The target was a carrier domain-containing protein from Agrobacterium vitis.

Target sequence: MTMCDEQAQAQAQAQAQAQALVRHLIAESTEGRVDGATIEDAQGLHEFGIDSLATVSLLVSLAEKTHVDLEDFLDDLETPRSVGELVSLAKTFMLSKPIDA

Starting nanobody binder, numbered sequentially along the chain: EVQLVESGGGLVQPGGSLRLSCAASGYTSSIAAYGWYRQAPGKGREFVAAILFSRYTDYADSVKGRFTISRDNSKNTVYLQMNSLRAEDTAVYYCAALSRSSGVKTYWGQGTQVTVSS

The two are predicted to dock like this:
């Protein structure tokens, strides 16, 4: 397995994990009214009743579950407005190893 | 624990301006975001504006261009500058803070009344 293949595999695994985690968190925010399996990346977060403050709640939860310090990302962070944008951010967190405790 | 106290509400004419303040105390270093919400009589609580991570702002469509949220880090205070006020802006305005200590939790103030009337 080449270095390019290892990086591609890591990207694919992170994408799948990010999608699963984001769908789970969104479903939790609806108290289970929405089945996470039906959530599509193109959907806006507002479709689930998730406003900007609730979006930050999801980001904080995401950072906690991925063991990421949000302070490390604030300079480049744009608040996600869609499921796909939140998945992309989650993937970024997962590919960023947790800093030493 | 975080405590939030709103102030600055009052009676104002249509087209007028008010600035609301939200003073935070307690474990304020754990706050990741502040928001303003409002509730008119007989209606549900509605999002107005948020300041996220002390830098990113977002607004409800109904207030864009008229309201500005800002933060003074040195005073642990968040402001809502409300310009070009309309009768439909009449509501109790609540400050909210999202804290991340020991999990994710939202704290609410007791509210301040804003009345826009001729």

All structures and outcomes described here were predicted by computation, and none was measured experimentally.

The first mutant combined G35N and Y56F. Binder G35, in CDR1, grazed target L53, while binder Y56, in CDR2, hydrogen-bonded to the backbone of target L74 and L77. This mutant was predicted to bind far less avidly than the starting design, which remained the running best. It could not be placed reliably on the target. Loss of the tyrosine hydroxyl or crowding by the asparagine could have been responsible.

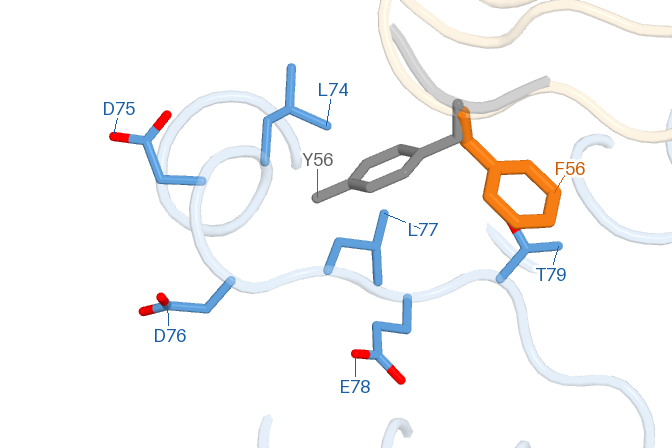
Y56F laid onto the earlier pose near target L74 to T79, with the old side chain gray, the new one orange and target residues blue. Only one of the repeated predictions is pictured each time, with dashes for its possible hydrogen bonds; the text goes by what most predictions agree on, which may be fewer bonds.

L52E and L98N altered two binder leucines: L52 in CDR2 lay against target S52, V56 and T79, and L98 in CDR3 against target L53, V56 and S57. Predicted affinity came out about even, and the running best was kept. Binder E52 hydrogen-bonded to target S52 and T79, and binder N98 to target S57 and the L53 backbone, while CDR3 lost contact with target V60. The polar gains may have offset lost hydrophobic packing.

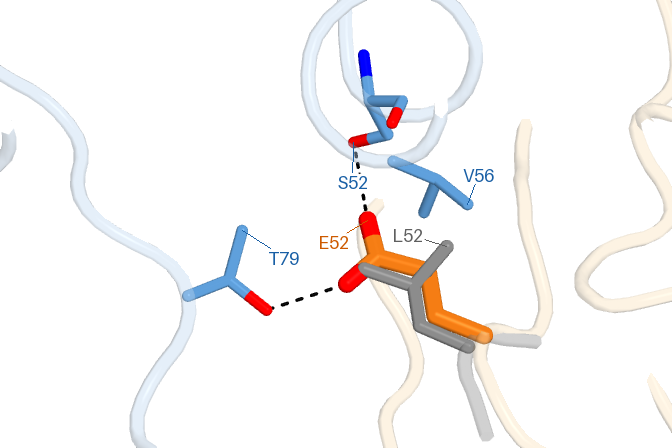
L52E with target S52, V56 and T79.

V104T changed a CDR3 valine that rested on target S57 and V60. Modelled recognition of the target was intact, and the mutation was not adopted. Threonine, similar in size and branching, kept the same partners, suggesting that the site tolerated a hydroxyl.

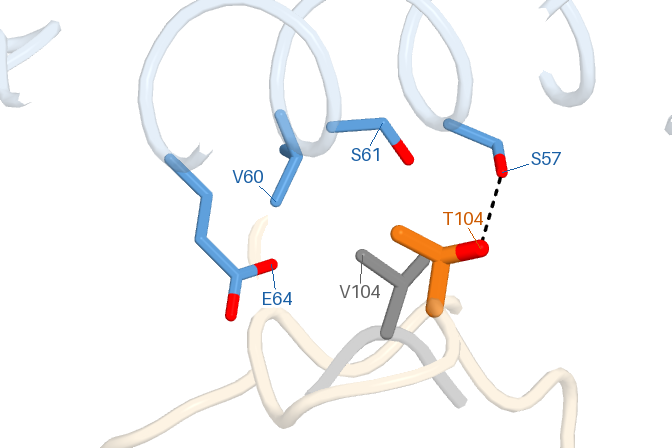
V104T with target S57, V60, S61 and E64.

R100T and S102G both fell in CDR3, where R100 touched target V60 and S102 had no lasting contact. The computed association was favored, and this mutant became the running best. Binder T100 still met target V60, and G102 made no lasting contact either. A shorter side chain or a more flexible loop may have helped, but the contacts did not explain the gain.

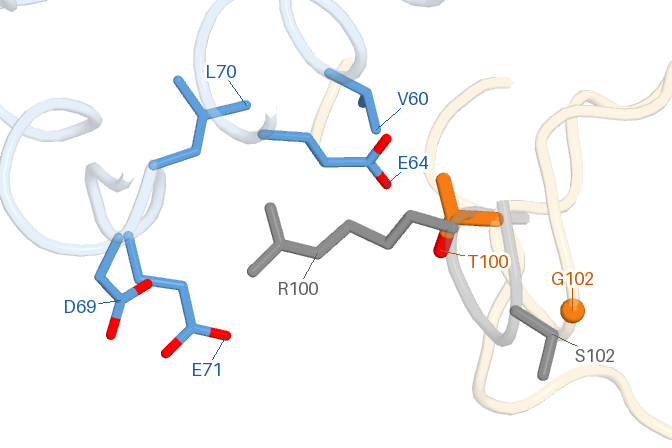
R100T and S102G with target V60, E64, D69, L70 and E71.

D58N removed the charge from a CDR2 aspartate that hydrogen-bonded to target S52. The mutant was expected to bind less avidly than the running best and was discarded. Binder N58 only brushed target S52 and T79, and framework F47 lost contact with target D51. A carboxylate accepts hydrogen bonds more strongly than an amide, which probably suited the serine.

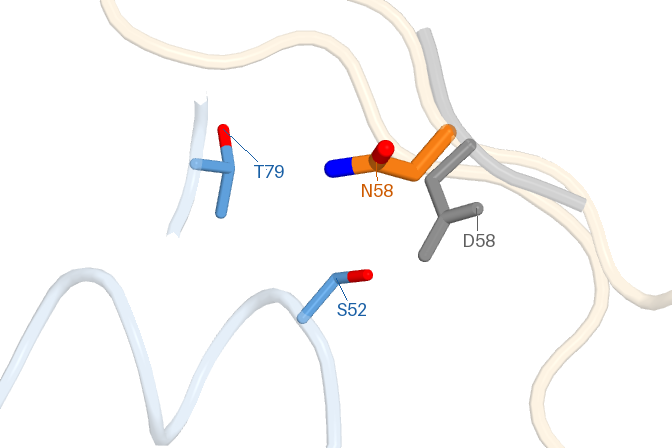
D58N with target S52 and T79.

R55N and L98V were introduced together. Binder R55, in CDR2, formed a salt bridge with target D75, and binder L98 contacted target V56 and S57. Predicted affinity came out ahead, so both mutations were carried forward. N55 had no stable partner, while V98 sat against target L53 and V56. The pose shifted: binder A32 reached target L74, binder L52 exchanged target S52 for L77 and E78, and binder F53 left target V56 and L70. The new seating may have outweighed the lost salt bridge, though neither mutation could be credited alone.

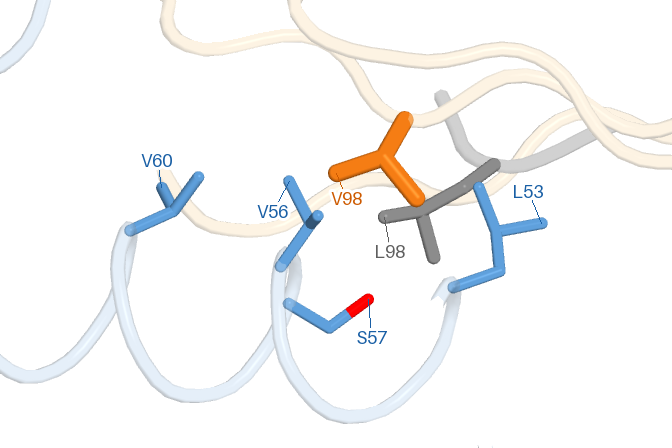
L98V with target L53, V56, S57 and V60.

The next mutant carried A32P and G102L. Binder A32, in CDR1, touched target L74, and binder G102 skimmed target E64. Recognition was predicted to be essentially unchanged, and the running best stood. P32 added contact with target V56 and L102 found no lasting partner, while binder L52 lost target L77 and E78. Gains and losses apparently balanced, and glycine did not seem essential at position 102.

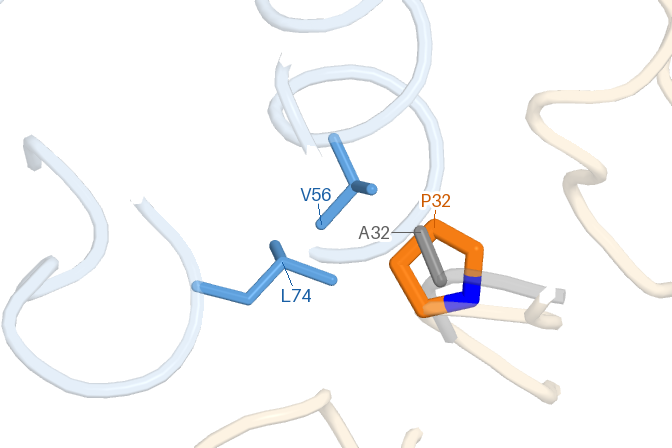
A32P with target V56 and L74.

S54Y and A96T enlarged two small binder residues. S54, in CDR2, lay along target D75, D76 and L77 and hydrogen-bonded to the backbone of L74 and L77, whereas A96, in CDR3, grazed target L53. The modelled association was strongly disfavored relative to the running best, and the pair was rejected. Y54 hydrogen-bonded to target D75 but lost the backbone bonds, and T96 remained marginal. The ring may have been too bulky for this close approach to the target loop, although A96T could also have contributed.

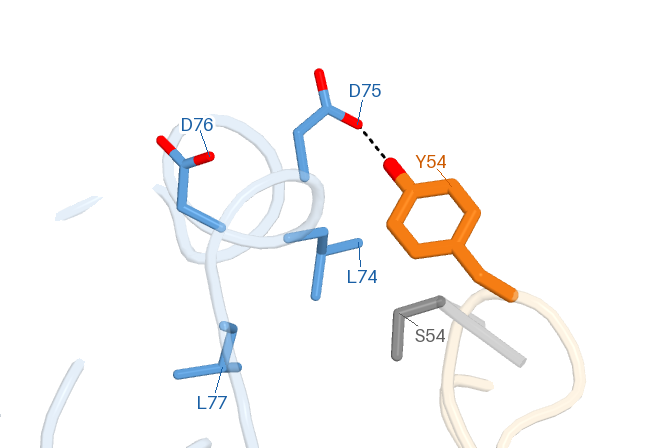
S54Y with target L74, D75, D76 and L77.

Y56M replaced the binder tyrosine, which now rested on target E78 and T79. The mutant was predicted to bind less avidly, leaving the running best in place. M56 held no steady contact, and binder A32 and L52 also lost packing. A flexible methionine was probably a poor substitute for a flat, rigid ring against this loop.

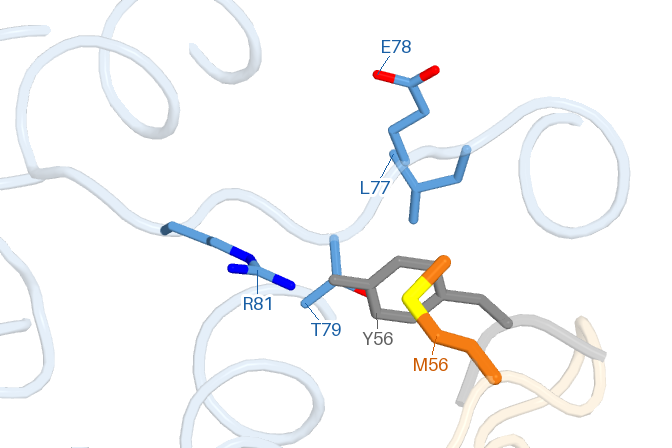
Y56M with target L77, E78, T79 and R81.

A32V was paired with G103D. Binder A32 contacted target L74, and the backbone of binder G103, in CDR3, hydrogen-bonded to target E64. Computed affinity came out roughly level with the running best, and neither mutation was kept. V32 still touched target L74, but D103 had no stable partner, and binder T100 lost a hydrogen bond to target E71. New contacts from binder K105 to target V60 and S61 may have compensated.

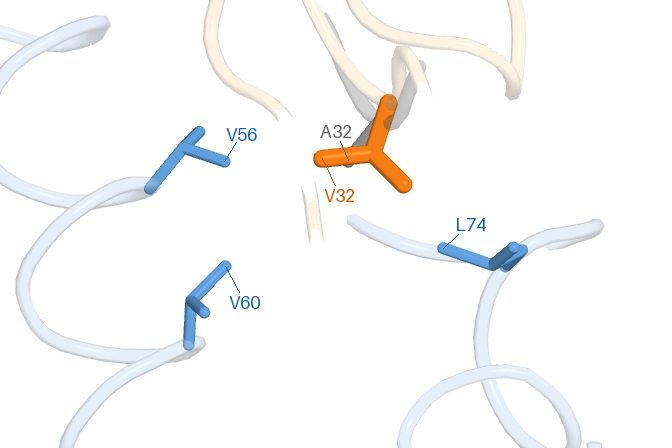
A32V with target V56, V60 and L74.

G103N changed the same glycine, the backbone partner of target E64, on its own. Predicted recognition was preserved, and the running best was unchanged. N103 made no persistent contact, and binder T106 lost its hydrogen bond to target S57 as binder V98 gained contact there. The bond to E64 therefore appeared dispensable.

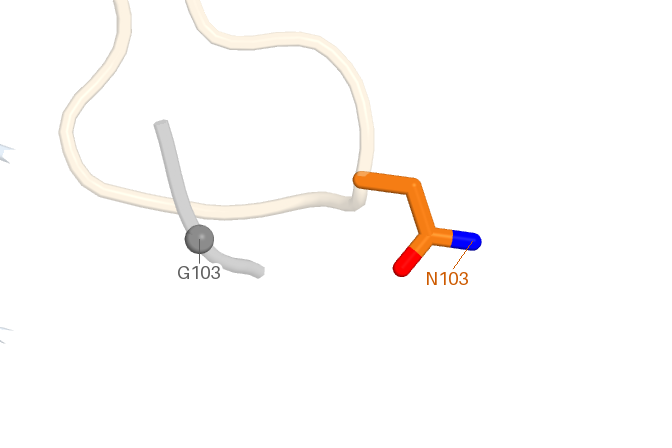
G103N, with the old binder laid onto the new pose and no target residue near enough to be drawn.

Y34R and D58G were then combined. Binder Y34, in CDR1, lightly touched target L53, while binder D58 hydrogen-bonded to target S52 and formed a salt bridge with target R81. Association was predicted to be heavily disfavored, and the mutant was dropped. No dependable pose emerged. Removing the carboxylate plausibly hurt, as it had in D58N, but the arginine's share was unknown.

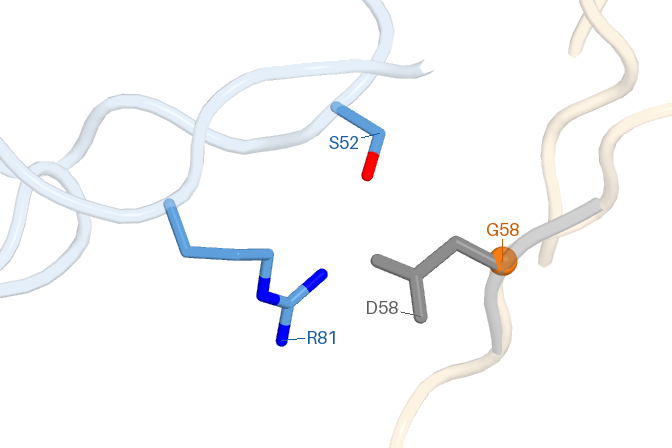
D58G laid onto the earlier pose, with target S52 and R81.

L52V shortened the binder leucine that spanned target V56, L77, E78 and T79. This mutant was expected to bind less avidly than the running best and was set aside. V52 retained only target V56, and neighboring binder S54 lost its backbone bond to target L74. Reach seemed to matter here, consistent with the earlier tolerance of the longer glutamate alongside L98N.

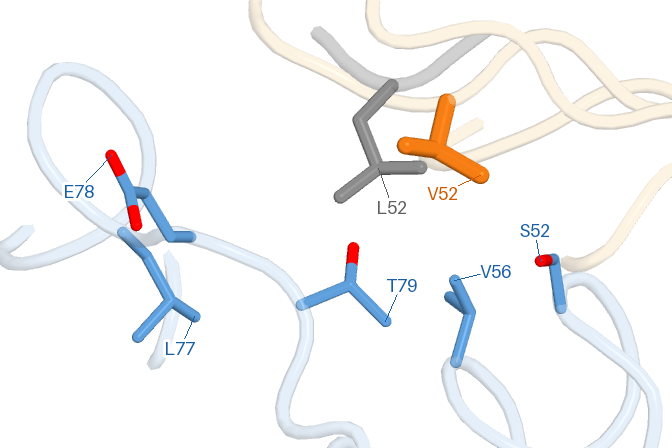
L52V with target S52, V56, L77, E78 and T79.

V98L and T100R restored two starting residues. Binder V98 touched target L53 and V56, and binder T100 hydrogen-bonded to target E71. Predicted affinity fell behind that of the running best, so valine and threonine stayed. L98 added target S57, and R100 met target V60 and formed a salt bridge with E71, but binder A32 and S54 lost contacts with target L74. The larger CDR3 side chains may have eased the other loops away from the target.

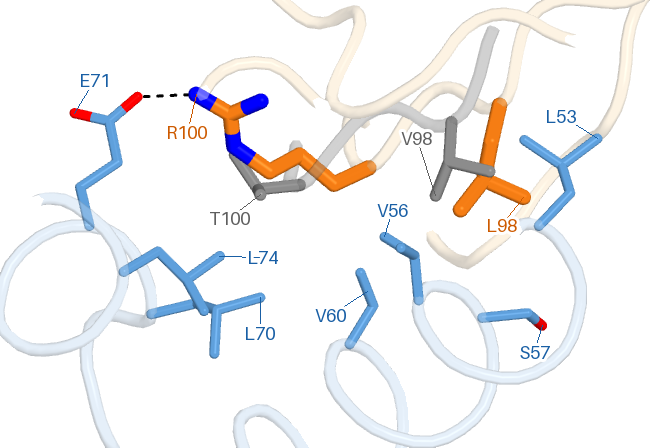
V98L and T100R with target L53, V56, S57, V60, L70, E71 and L74.

F53V trimmed a CDR2 phenylalanine that lay against target L74 and D75. Modelled recognition was better, and the mutant became the running best. Binder V53 kept only target L74, and binder S54 lost its backbone bond to that residue. The contacts did not account for the improvement, though a compact side chain may have been easier to accommodate.

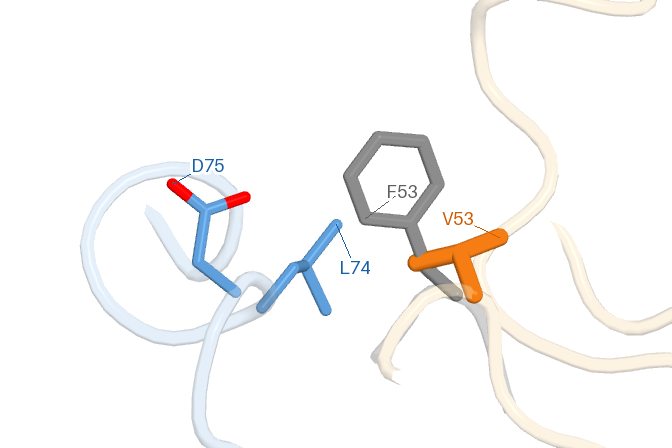
F53V with target L74 and D75.

Y56M was then tried in this background, where the binder tyrosine still covered target E78 and T79. The computed association was disfavored relative to the running best, and tyrosine was retained. This time M56 kept both partners, although binder S54 lost target D76. Merely reaching the same residues apparently did not replace the ring.

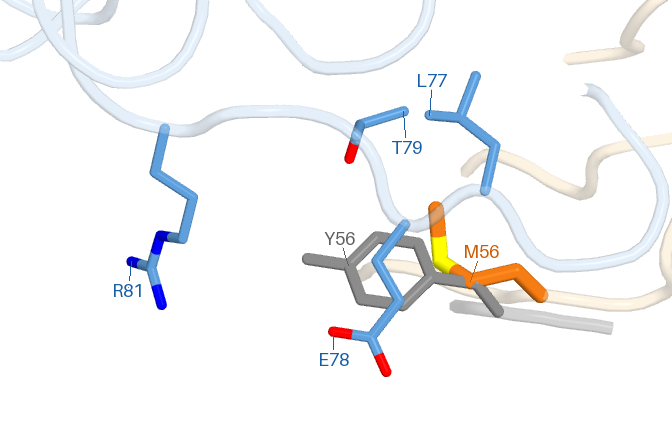
Y56M with target L77, E78, T79 and R81.

V98P and S101T altered CDR3, where V98 contacted target L53 and V56 and S101 had no regular partner. The mutant was predicted to bind far less avidly than the running best and was not kept. P98 had the same partners and T101 just brushed target E64, so the contacts offered no explanation. Proline restricts the backbone and lacks an amide hydrogen, and may have strained the loop, but its effect was not isolated.

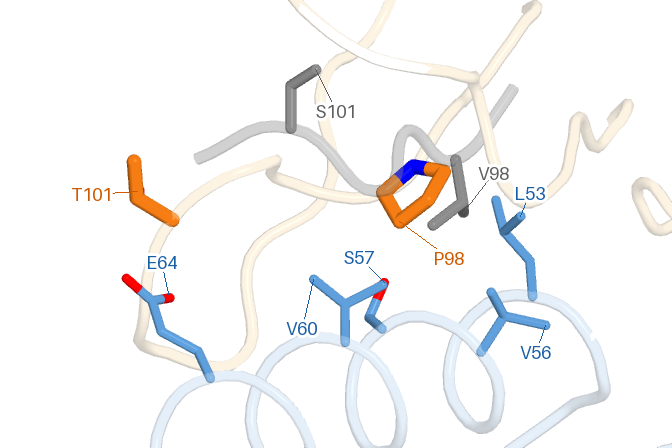
V98P and S101T with target L53, V56, S57, V60 and E64.

Y34T replaced the CDR1 tyrosine that grazed target L53. Predicted affinity came out about even, and the running best remained. T34 was equally peripheral, and binder V98 gained contact with target S57. The ring at position 34 seemed to contribute little.

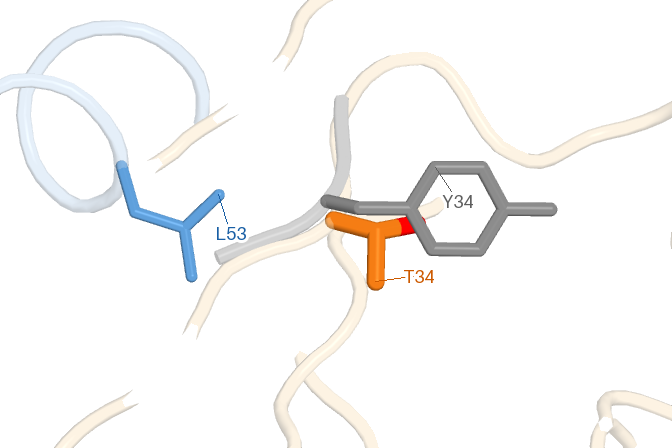
Y34T with target L53.

The best design overall carried F53V, R55N, L98V, R100T and S102G. It was predicted to bind far better than the starting design, with moderate confidence in the modelled interface.

Final sequence: EVQLVESGGGLVQPGGSLRLSCAASGYTSSIAAYGWYRQAPGKGREFVAAILVSNYTDYADSVKGRFTISRDNSKNTVYLQMNSLRAEDTAVYYCAAVSTSGGVKTYWGQGTQVTVSS

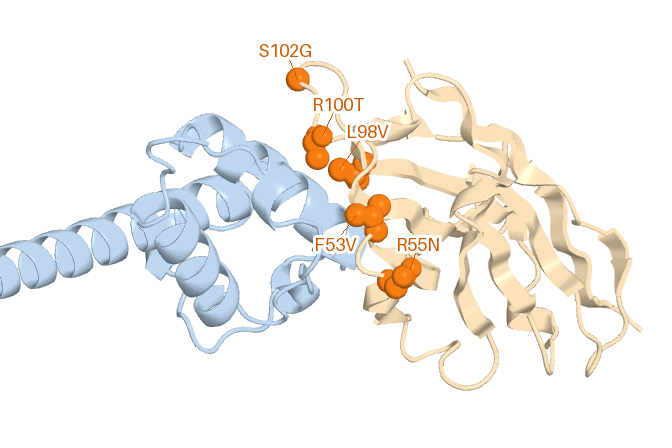
The final complex, with the target pale blue, the binder pale orange and side chains differing from the start as orange spheres.

The predictions favored a binder that fitted closely against both the helical patch at target L53 and V56 and the loop from target L74 to T79. In CDR2, they favored a side chain with leucine's reach at 52, a compact hydrophobic one at 53, a tyrosine at 56 over target E78 and T79, and an aspartate at 58 for target S52. A small serine at binder 54, bonding to the target backbone, also appeared suitable, as did valine at 98 and threonine at 100, although these were judged only in paired mutations. Binder A33 on target V56, and Y37 and F47 around target D51, supported the interface but were never varied, nor were binder K105 and T106, which engaged target E64 and S57.

Binder positions 32, 34 and 102 to 104 accepted some substitutions without predicted gain. The predictions argued against shortening binder L52, neutralizing D58 or replacing Y56 with methionine and, less directly, against bulk at 54 or proline at 98. Although the target surface was acidic, designs with arginine salt bridges to its D75 or E71 were not preferred, suggesting that fit mattered more than added positive charge.